Biochemist: A tryptophan stands out on a helix of our target, a pyrin domain-containing protein from Cyprinoidei.

The target sequence is: MDATKKLIMDTLDQIVSADFKRFIWHLWNGVGHDIEPVPRALLENVDRQDLVDIMVQRYTTNAGTVAVQVLCNINQHDLAKKLNLKLQQGK

The starting nanobody is: QVQLVESGGGLVQAGGSLRLSCAASGFTFDDYIMAWFRRAPGKEREFVAAIFWSDGSTFYTDSVKGRFTISRDHAKNTVSLQMNSLRPEDTAVYYCAAFGDVPGSSRGRPEFYWGQGTRVTVSA

Co-folded model of the target and the binder:
């Protein structure tokens, strides 16, 4: 079992539907410098568990860092900080 | 049934302006992300602008910043794209898009919905 998947999933469970859509939009349209976006075709008709699975498959060990960046992009700074701390503790 | 209908396309000289409009049939835009995309001849569909219906936040591709403005009208349930300082490179079919949950059904997995497009031609 992937601890990173659990940490991201627990974080996504804390955001409302509108923010989940914003999270998806930023994965598709741009996460940040040097991070390849996820193609739109992979993000159609996905739920939160599907999204976590796609992120881990695509970003591998960077999936947690990407999730933190997307949370920042959607102004979920408290959740981003908490996730980042949990990811560092799980090293 | 989700239907998106674009209007406002046409032929315009470089430097001119056009205003595109997109209306929804059969649903309201609550909790949707509304966007405009475009497809130039021989190219893939590309993102132009988006507005998050809930709070009005907007995003633009770099090539249109300062020239294009996306806006929403709650009363009319429409989204618009004001296009100023048009260039020949802006020539494309423009598509309205919506991203959100399927209306009137079980909540679950958000989907992309697309209009049929409106043609914009910018002559030199």
């Amino acid at each position: 079992m992937d601890a990173t998947k659990k940490l991201i999933m627990d974080t996504l469970d804390q955001i409302v539907s509108a923010d989940f859509k914003r999270f998806i939009w930023h994965l598709w349209n741009g996460v940040g410098h040097d991070i390849e976006p996820v193609p739109r075709a992979l993000l159609e008709n996905v739920d939160r568990q599907d999204l976590v699975d796609i992120m881990v498959q695509r970003y591998t060990t960077n999936a947690g860092t990407v999730a933190v960046q997307v949370l920042c992009n959607i102004n979920q700074h408290d959740l981003a900080k908490k996730l980042n701390l949990k990811l560092q503790q799980g090293k | 049934q989700v239907q998106l209908v674009e209007s406002g396309g046409g032929l315009v000289q470089a430097g001119g302006s056009l205003r595109l409009s997109c209306a929804a049939s059969g649903f309201t835009f609550d909790d949707y992300i509304m966007a405009w995309f475009r497809r130039a001849p021989g190219k893939e569909r590309e993102f132009v602008a988006a507005i998050f219906w809930s709070d009005g936040s907007t995003f633009y591709t770099d090539s249109v910043k300062g020239r294009f403005t996306i806006s929403r009208d709650h009363a009319k349930n429409t989204v618009s794209l004001q296009m100023n300082s048009l260039r020949p490179e802006d020539t494309a079919v423009y598509y309205c898009a919506a991203f959100g949950d399927v209306p009137g059904s079980s909540r679950g997995r958000p989907e992309f919905y697309w209009g049929q497009g409106t043609r914009v031609t910018v002559s030199a």

How do they meet?

Structural biologist: Numbering each chain sequentially, that is target Trp25, surrounded by binder Ile33, Phe47, Ala50 and Phe52. Nearby, CDR2 meets target Arg22 and CDR3 meets target Lys21. All these structures and binding outcomes are computed, so experiments might disagree.

Biochemist: The starting design is our first template. Its Asp31, in CDR1, grazes target Ala18 and Lys21. How would D31Q change the interaction?

Structural biologist: It is predicted to weaken it, leaving no reliable pose. Losing a negative charge near target Lys21 and Arg22 may be why.

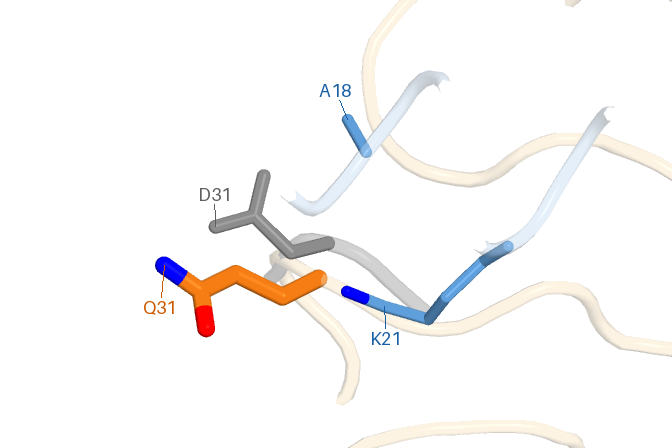
D31Q, with the old side chain gray, the new one orange, and target Ala18 and Lys21 blue. These views use one predicted model apiece and draw its polar contacts as dashes; a bond that most other predictions lack is treated as absent in the text.

Biochemist: Asp55 in CDR2 forms a salt bridge with target Arg22. Keep or toss D55I?

Structural biologist: Toss; predicted binding is far worse and the placement uncertain. Isoleucine cannot pair with arginine's charge, which probably explains it.

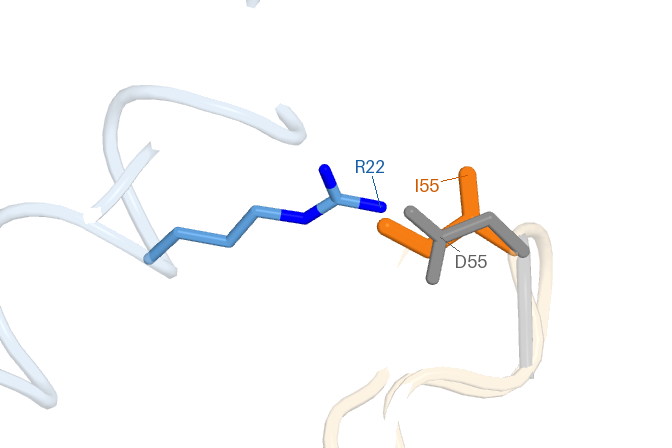
D55I overlaid on the template's pose, beside target Arg22.

Biochemist: Phe112 in CDR3 rests against target Trp28, Arg40 and Glu44. Does changing it along with that bridging aspartate, D55W+F112L, improve binding?

Structural biologist: No, the mutant is expected to bind much worse, with no settled pose. The lost bridge could suffice, so leucine's own effect is unknown.

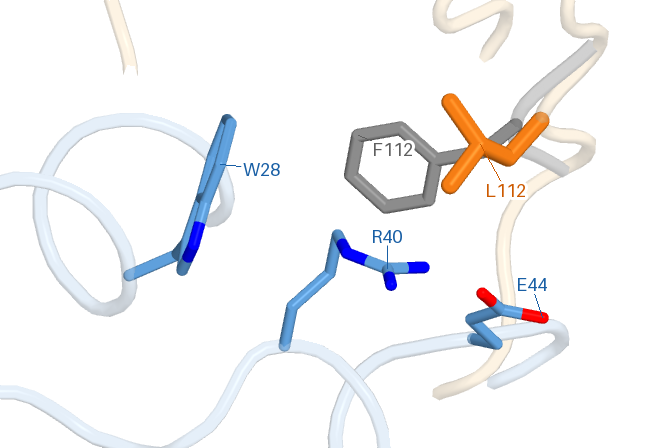
F112L overlaid on the template's pose, with target Trp28, Arg40 and Glu44.

Biochemist: Phe52 in CDR2 lies against target Arg22 and Trp25, while Arg107 in CDR3 has no consistent partner. What would F52D+R107S do?

Structural biologist: It would sharply weaken modelled binding, and no dependable complex emerges. I suspect the loss of aromatic packing, but neither replacement appears alone.

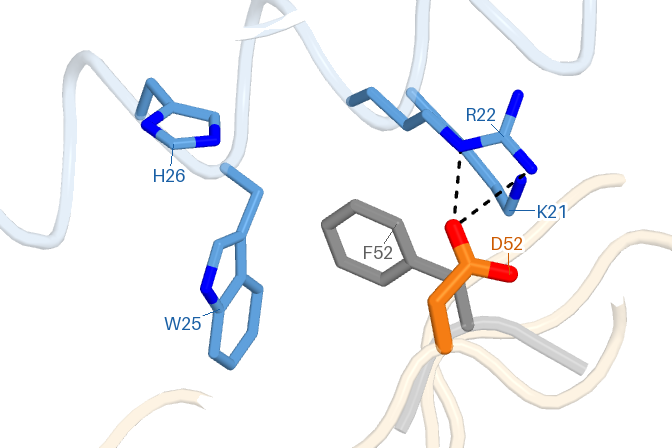
F52D among target Lys21, Arg22, Trp25 and His26.

Biochemist: Ala50 in CDR2 touches target Trp25. Asp101 in CDR3 hydrogen-bonds to target Ser17 and salt-bridges to Lys21. Is A50Y+D101L worth keeping?

Structural biologist: Toss it; computed binding falls steeply and the pose is unresolved. Tyrosine may crowd the tryptophan, and leucine cannot make aspartate's polar contacts. Either could be responsible.

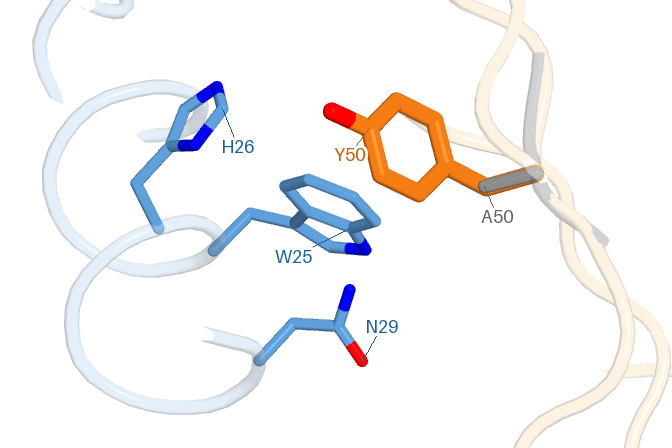
A50Y overlaid on the template's pose, near target Trp25, His26 and Asn29.

Biochemist: Pro110 in CDR3 sits against target Phe20 and Lys21, with a backbone hydrogen bond to Asn45. Does P110V bind better?

Structural biologist: Yes, predicted binding goes up, and this becomes the template. Valine retains those contacts and adds a backbone bond to target Val46, plausibly through the amide hydrogen that proline lacks. Binder Asp31, Arg107 and Arg109 gain contacts with target Ala18, Asp47 and Asn45 respectively, while binder Phe112 leaves target Glu44.

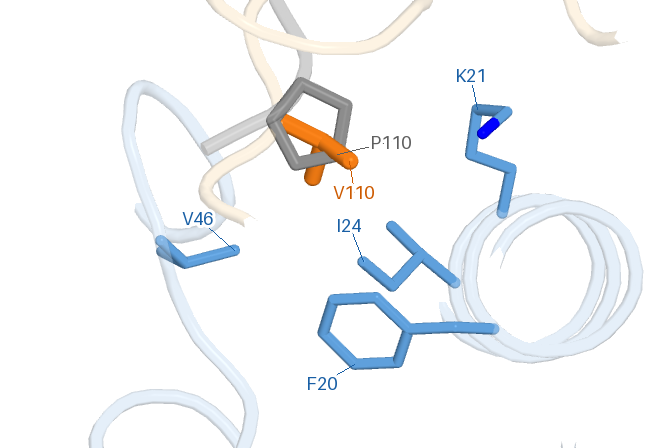
P110V with target Phe20, Lys21, Ile24 and Val46.

Biochemist: Phe99 in CDR3 leans on target Lys21 and Ile24. How would F99R affect the interaction?

Structural biologist: It is predicted to weaken it greatly, with no trustworthy placement. A positive charge probably fits poorly between a lysine and a hydrophobic isoleucine.

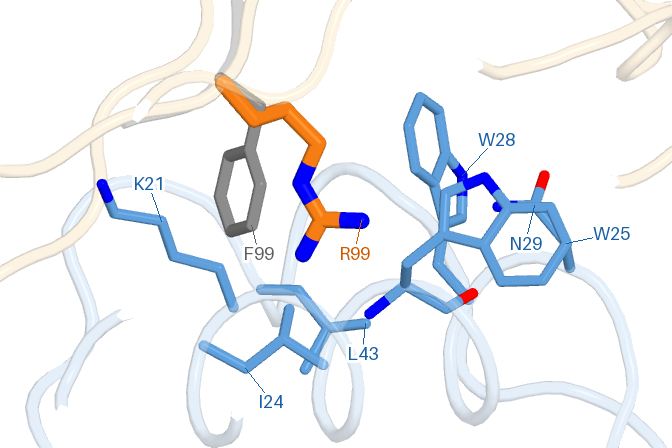
F99R with target residues including Lys21, Ile24 and Trp25.

Biochemist: Val102 in CDR3 only brushes target Asn45. Keep or toss V102L?

Structural biologist: Toss; modelled binding is much worse, without a clear pose. Such a marginal contact doesn't explain the drop.

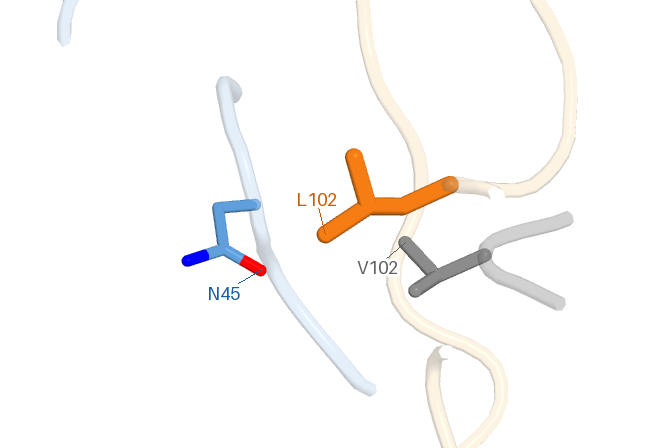
V102L beside target Asn45.

Biochemist: Binder Asp31 now rests on target Ala18. Does D31I help?

Structural biologist: No, expected binding is far worse and the docking uncertain. Both glutamine and isoleucine fall short here, suggesting that the negative charge matters.

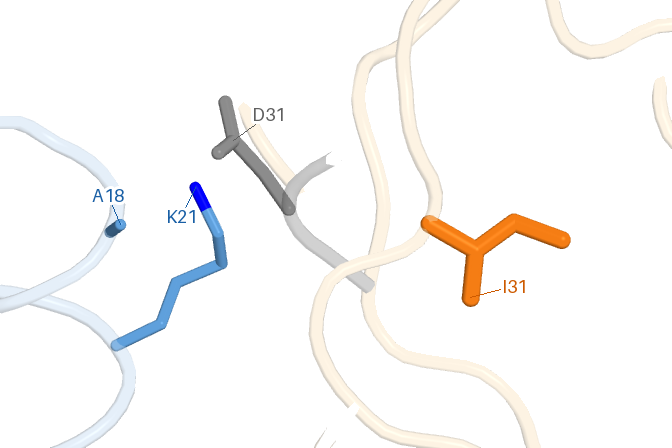
D31I overlaid on the template's pose, near target Ala18 and Lys21.

Biochemist: Ile33 in CDR1 contacts target Lys21 and Trp25. Binder Val110 meets target Phe20 and Lys21, plus the backbone of Asn45 and Val46. What would I33E+V110E do?

Structural biologist: It would severely weaken predicted binding, leaving no convincing arrangement. Burying carboxylates probably costs more than the nearby lysine repays, though their effects can't be separated.

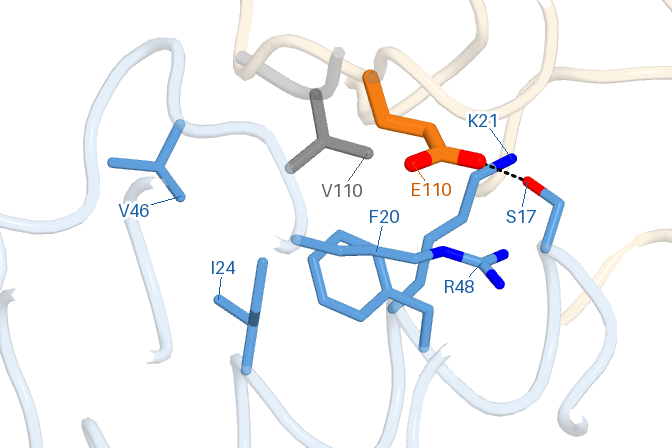
V110E with target residues including Phe20, Lys21 and Val46.

Biochemist: Back to binder Asp101, partner of target Ser17 and Lys21. Keep or toss D101L alone?

Structural biologist: Toss; computed binding is far poorer, and the pose is unreliable. Leucine is damaging even without A50Y, presumably by removing the hydrogen bond and salt bridge.

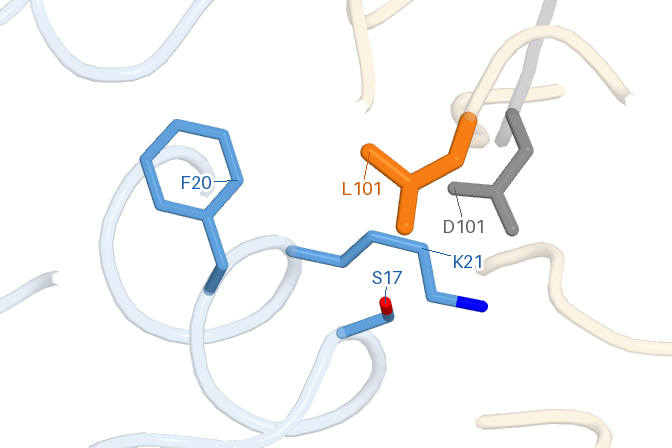
D101L with target Ser17, Phe20 and Lys21.

Biochemist: Does D101Y, facing the same serine and lysine, bind better?

Structural biologist: No, it is predicted to bind much worse, again without a defined pose. Tyrosine can hydrogen-bond, so the site seems to need aspartate's charge or compactness.

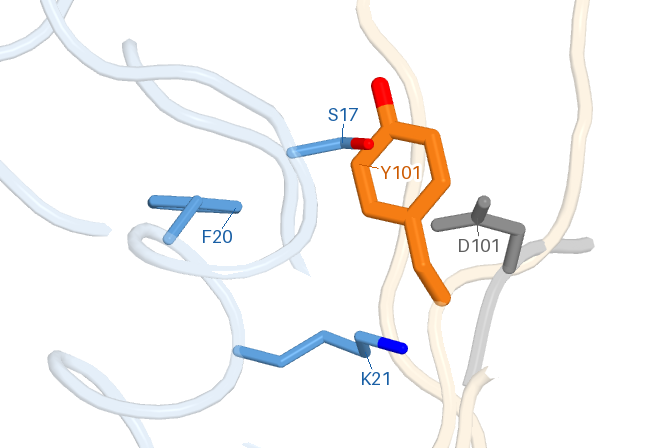
D101Y with target Ser17, Phe20 and Lys21.

Biochemist: How would F99Q change things, where the binder's ring meets target Lys21 and Ile24?

Structural biologist: Predicted binding hardly changes, so the template stays. Glutamine keeps the lysine contact, while binder Val110 takes over target Ile24 but loses its backbone bond to Asn45. Binder Asp31 and Phe47 gain contacts with target Lys21 and Asn29 respectively. The ring appears dispensable.

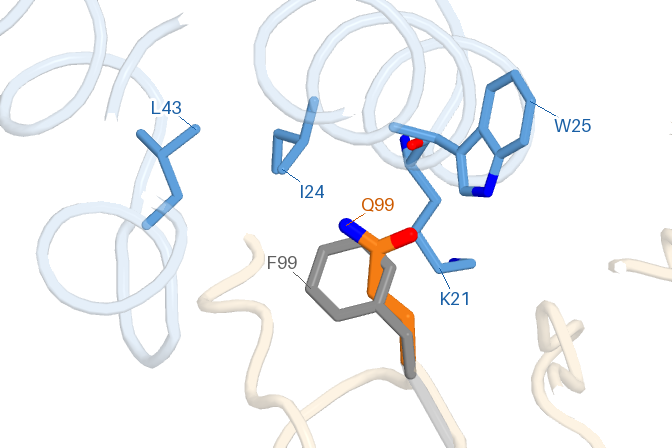
F99Q among target Lys21, Ile24, Trp25 and Leu43.

Biochemist: Phe59 in CDR2 currently touches target Trp25. Keep or toss F59Y?

Structural biologist: Either; modelled binding is about the same, and the template retains phenylalanine. Tyrosine lies against target His26 instead, perhaps an even trade.

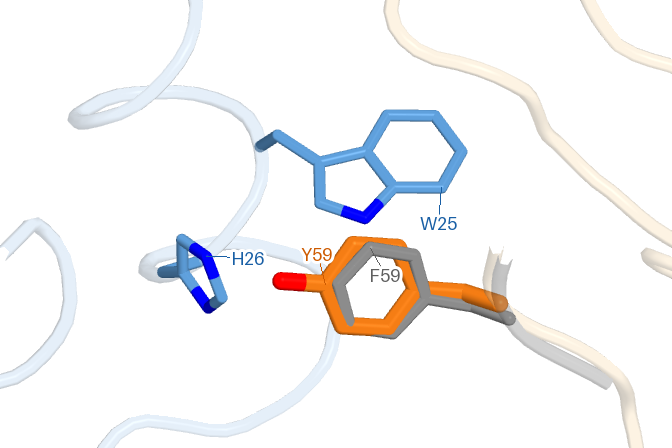
F59Y beside target Trp25 and His26.

Biochemist: Binder Phe99 contacts target Lys21 and Ile24, and binder Phe112 contacts target Trp28 and Arg40. Does F99L+F112W improve binding?

Structural biologist: Yes, predicted binding rises, and both enter the template. Leucine preserves the old contacts. Tryptophan meets target Trp28 and Glu44, bonding backbone to backbone with the latter. Binder Glu111 gains a hydrogen bond to target Asn45, while binder Arg107 leaves target Asp47. The larger ring may fill this surface better, but credit belongs to the pair.

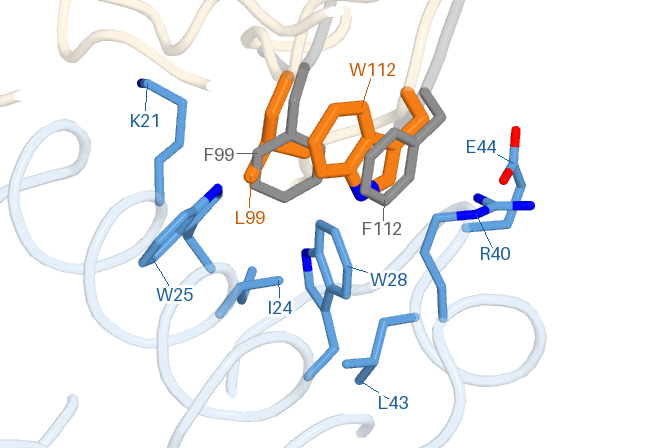
F99L+F112W with target residues including Lys21, Ile24, Trp28 and Glu44.

Biochemist: Tyr32 in CDR1 scarcely reaches target Lys21. How would Y32P change the interaction?

Structural biologist: It is expected to strengthen it, and proline joins the template. The contact remains just as faint, so it offers no explanation. Proline might stiffen the loop in a useful shape.

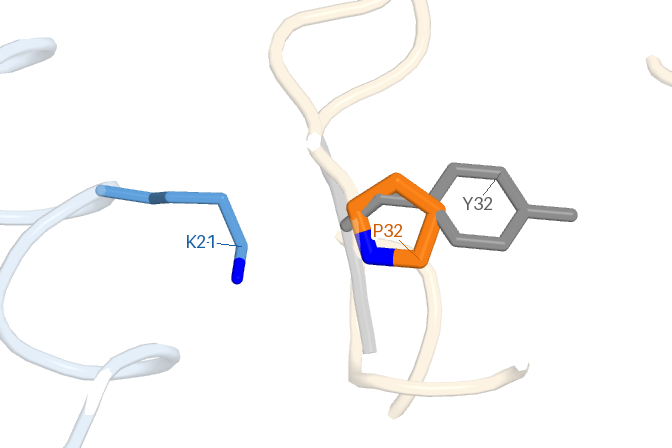
Y32P near target Lys21.

Biochemist: Ser57 in CDR2 has no lasting contact with the target. Keep or toss S57R?

Structural biologist: Either; computed binding is essentially level, so serine stays. Arginine hydrogen-bonds to the backbone of target Asn73. CDR3 gains contacts with target Asn45 and Asp47, but binder Trp112 and Trp114 lose hydrogen bonds to target Glu44, possibly cancelling the gains.

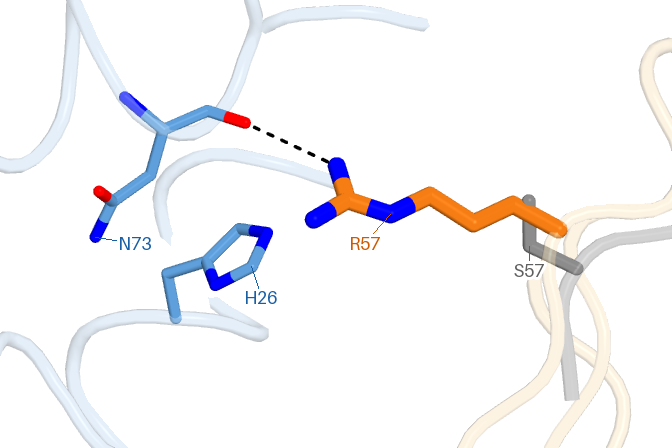
S57R with target His26 and Asn73.

Biochemist: The template's Trp112 now lies against target Trp25, Arg40 and Glu44, with that backbone bond to Glu44. Does W112E bind better?

Structural biologist: No, predicted binding drops sharply, with no credible pose. Glutamate might pair with the arginine, but probably sacrifices broad packing and repels target Glu44.

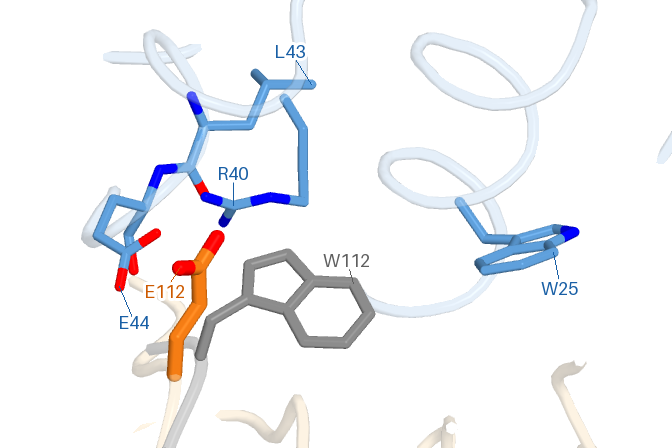
W112E overlaid on the template's pose, with target Trp25, Arg40, Leu43 and Glu44.

Biochemist: Which design comes out best overall?

Structural biologist: The one carrying Y32P+F99L+P110V+F112W. It is predicted to bind far better than the start, with a confidently modelled interface.

Its sequence is: QVQLVESGGGLVQAGGSLRLSCAASGFTFDDPIMAWFRRAPGKEREFVAAIFWSDGSTFYTDSVKGRFTISRDHAKNTVSLQMNSLRPEDTAVYYCAALGDVPGSSRGRVEWYWGQGTRVTVSA

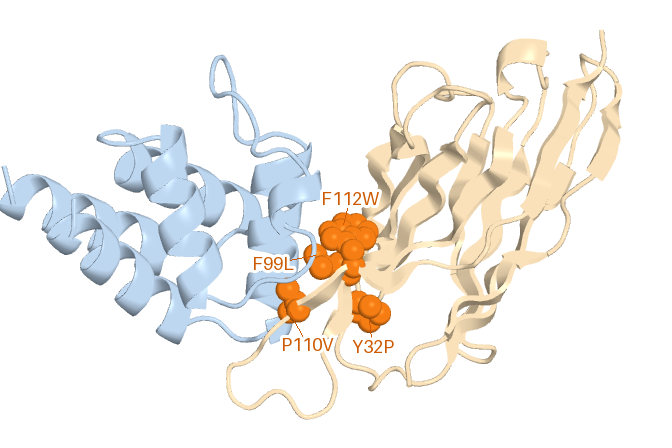
The whole complex, with the target pale blue, the binder pale orange and the side chains of Y32P+F99L+P110V+F112W as orange spheres.

Biochemist: So what does this target want from a binder?

Structural biologist: The predictions favor aspartates facing the target's basic helix: binder Asp55 and Asp31 at target Arg22, and binder Asp101 at target Lys21 and Ser17. They also favor nonpolar packing around target Trp25 from binder Ile33, Ala50 and Phe52, although that evidence comes from double mutants.

In CDR3, they favor valine at 110, which combines packing with backbone bonding, and an uncharged residue at 99, best as leucine paired with tryptophan at 112. Binder Arg109 bridges to target Asp47 and Asp50, but no mutant tests it. Proline helps at binder position 32, while 57 and 59 tolerate the replacements tried.

They argue against neutralizing those aspartates, putting charges into the binder's packing positions, or enlarging its Val102 to leucine.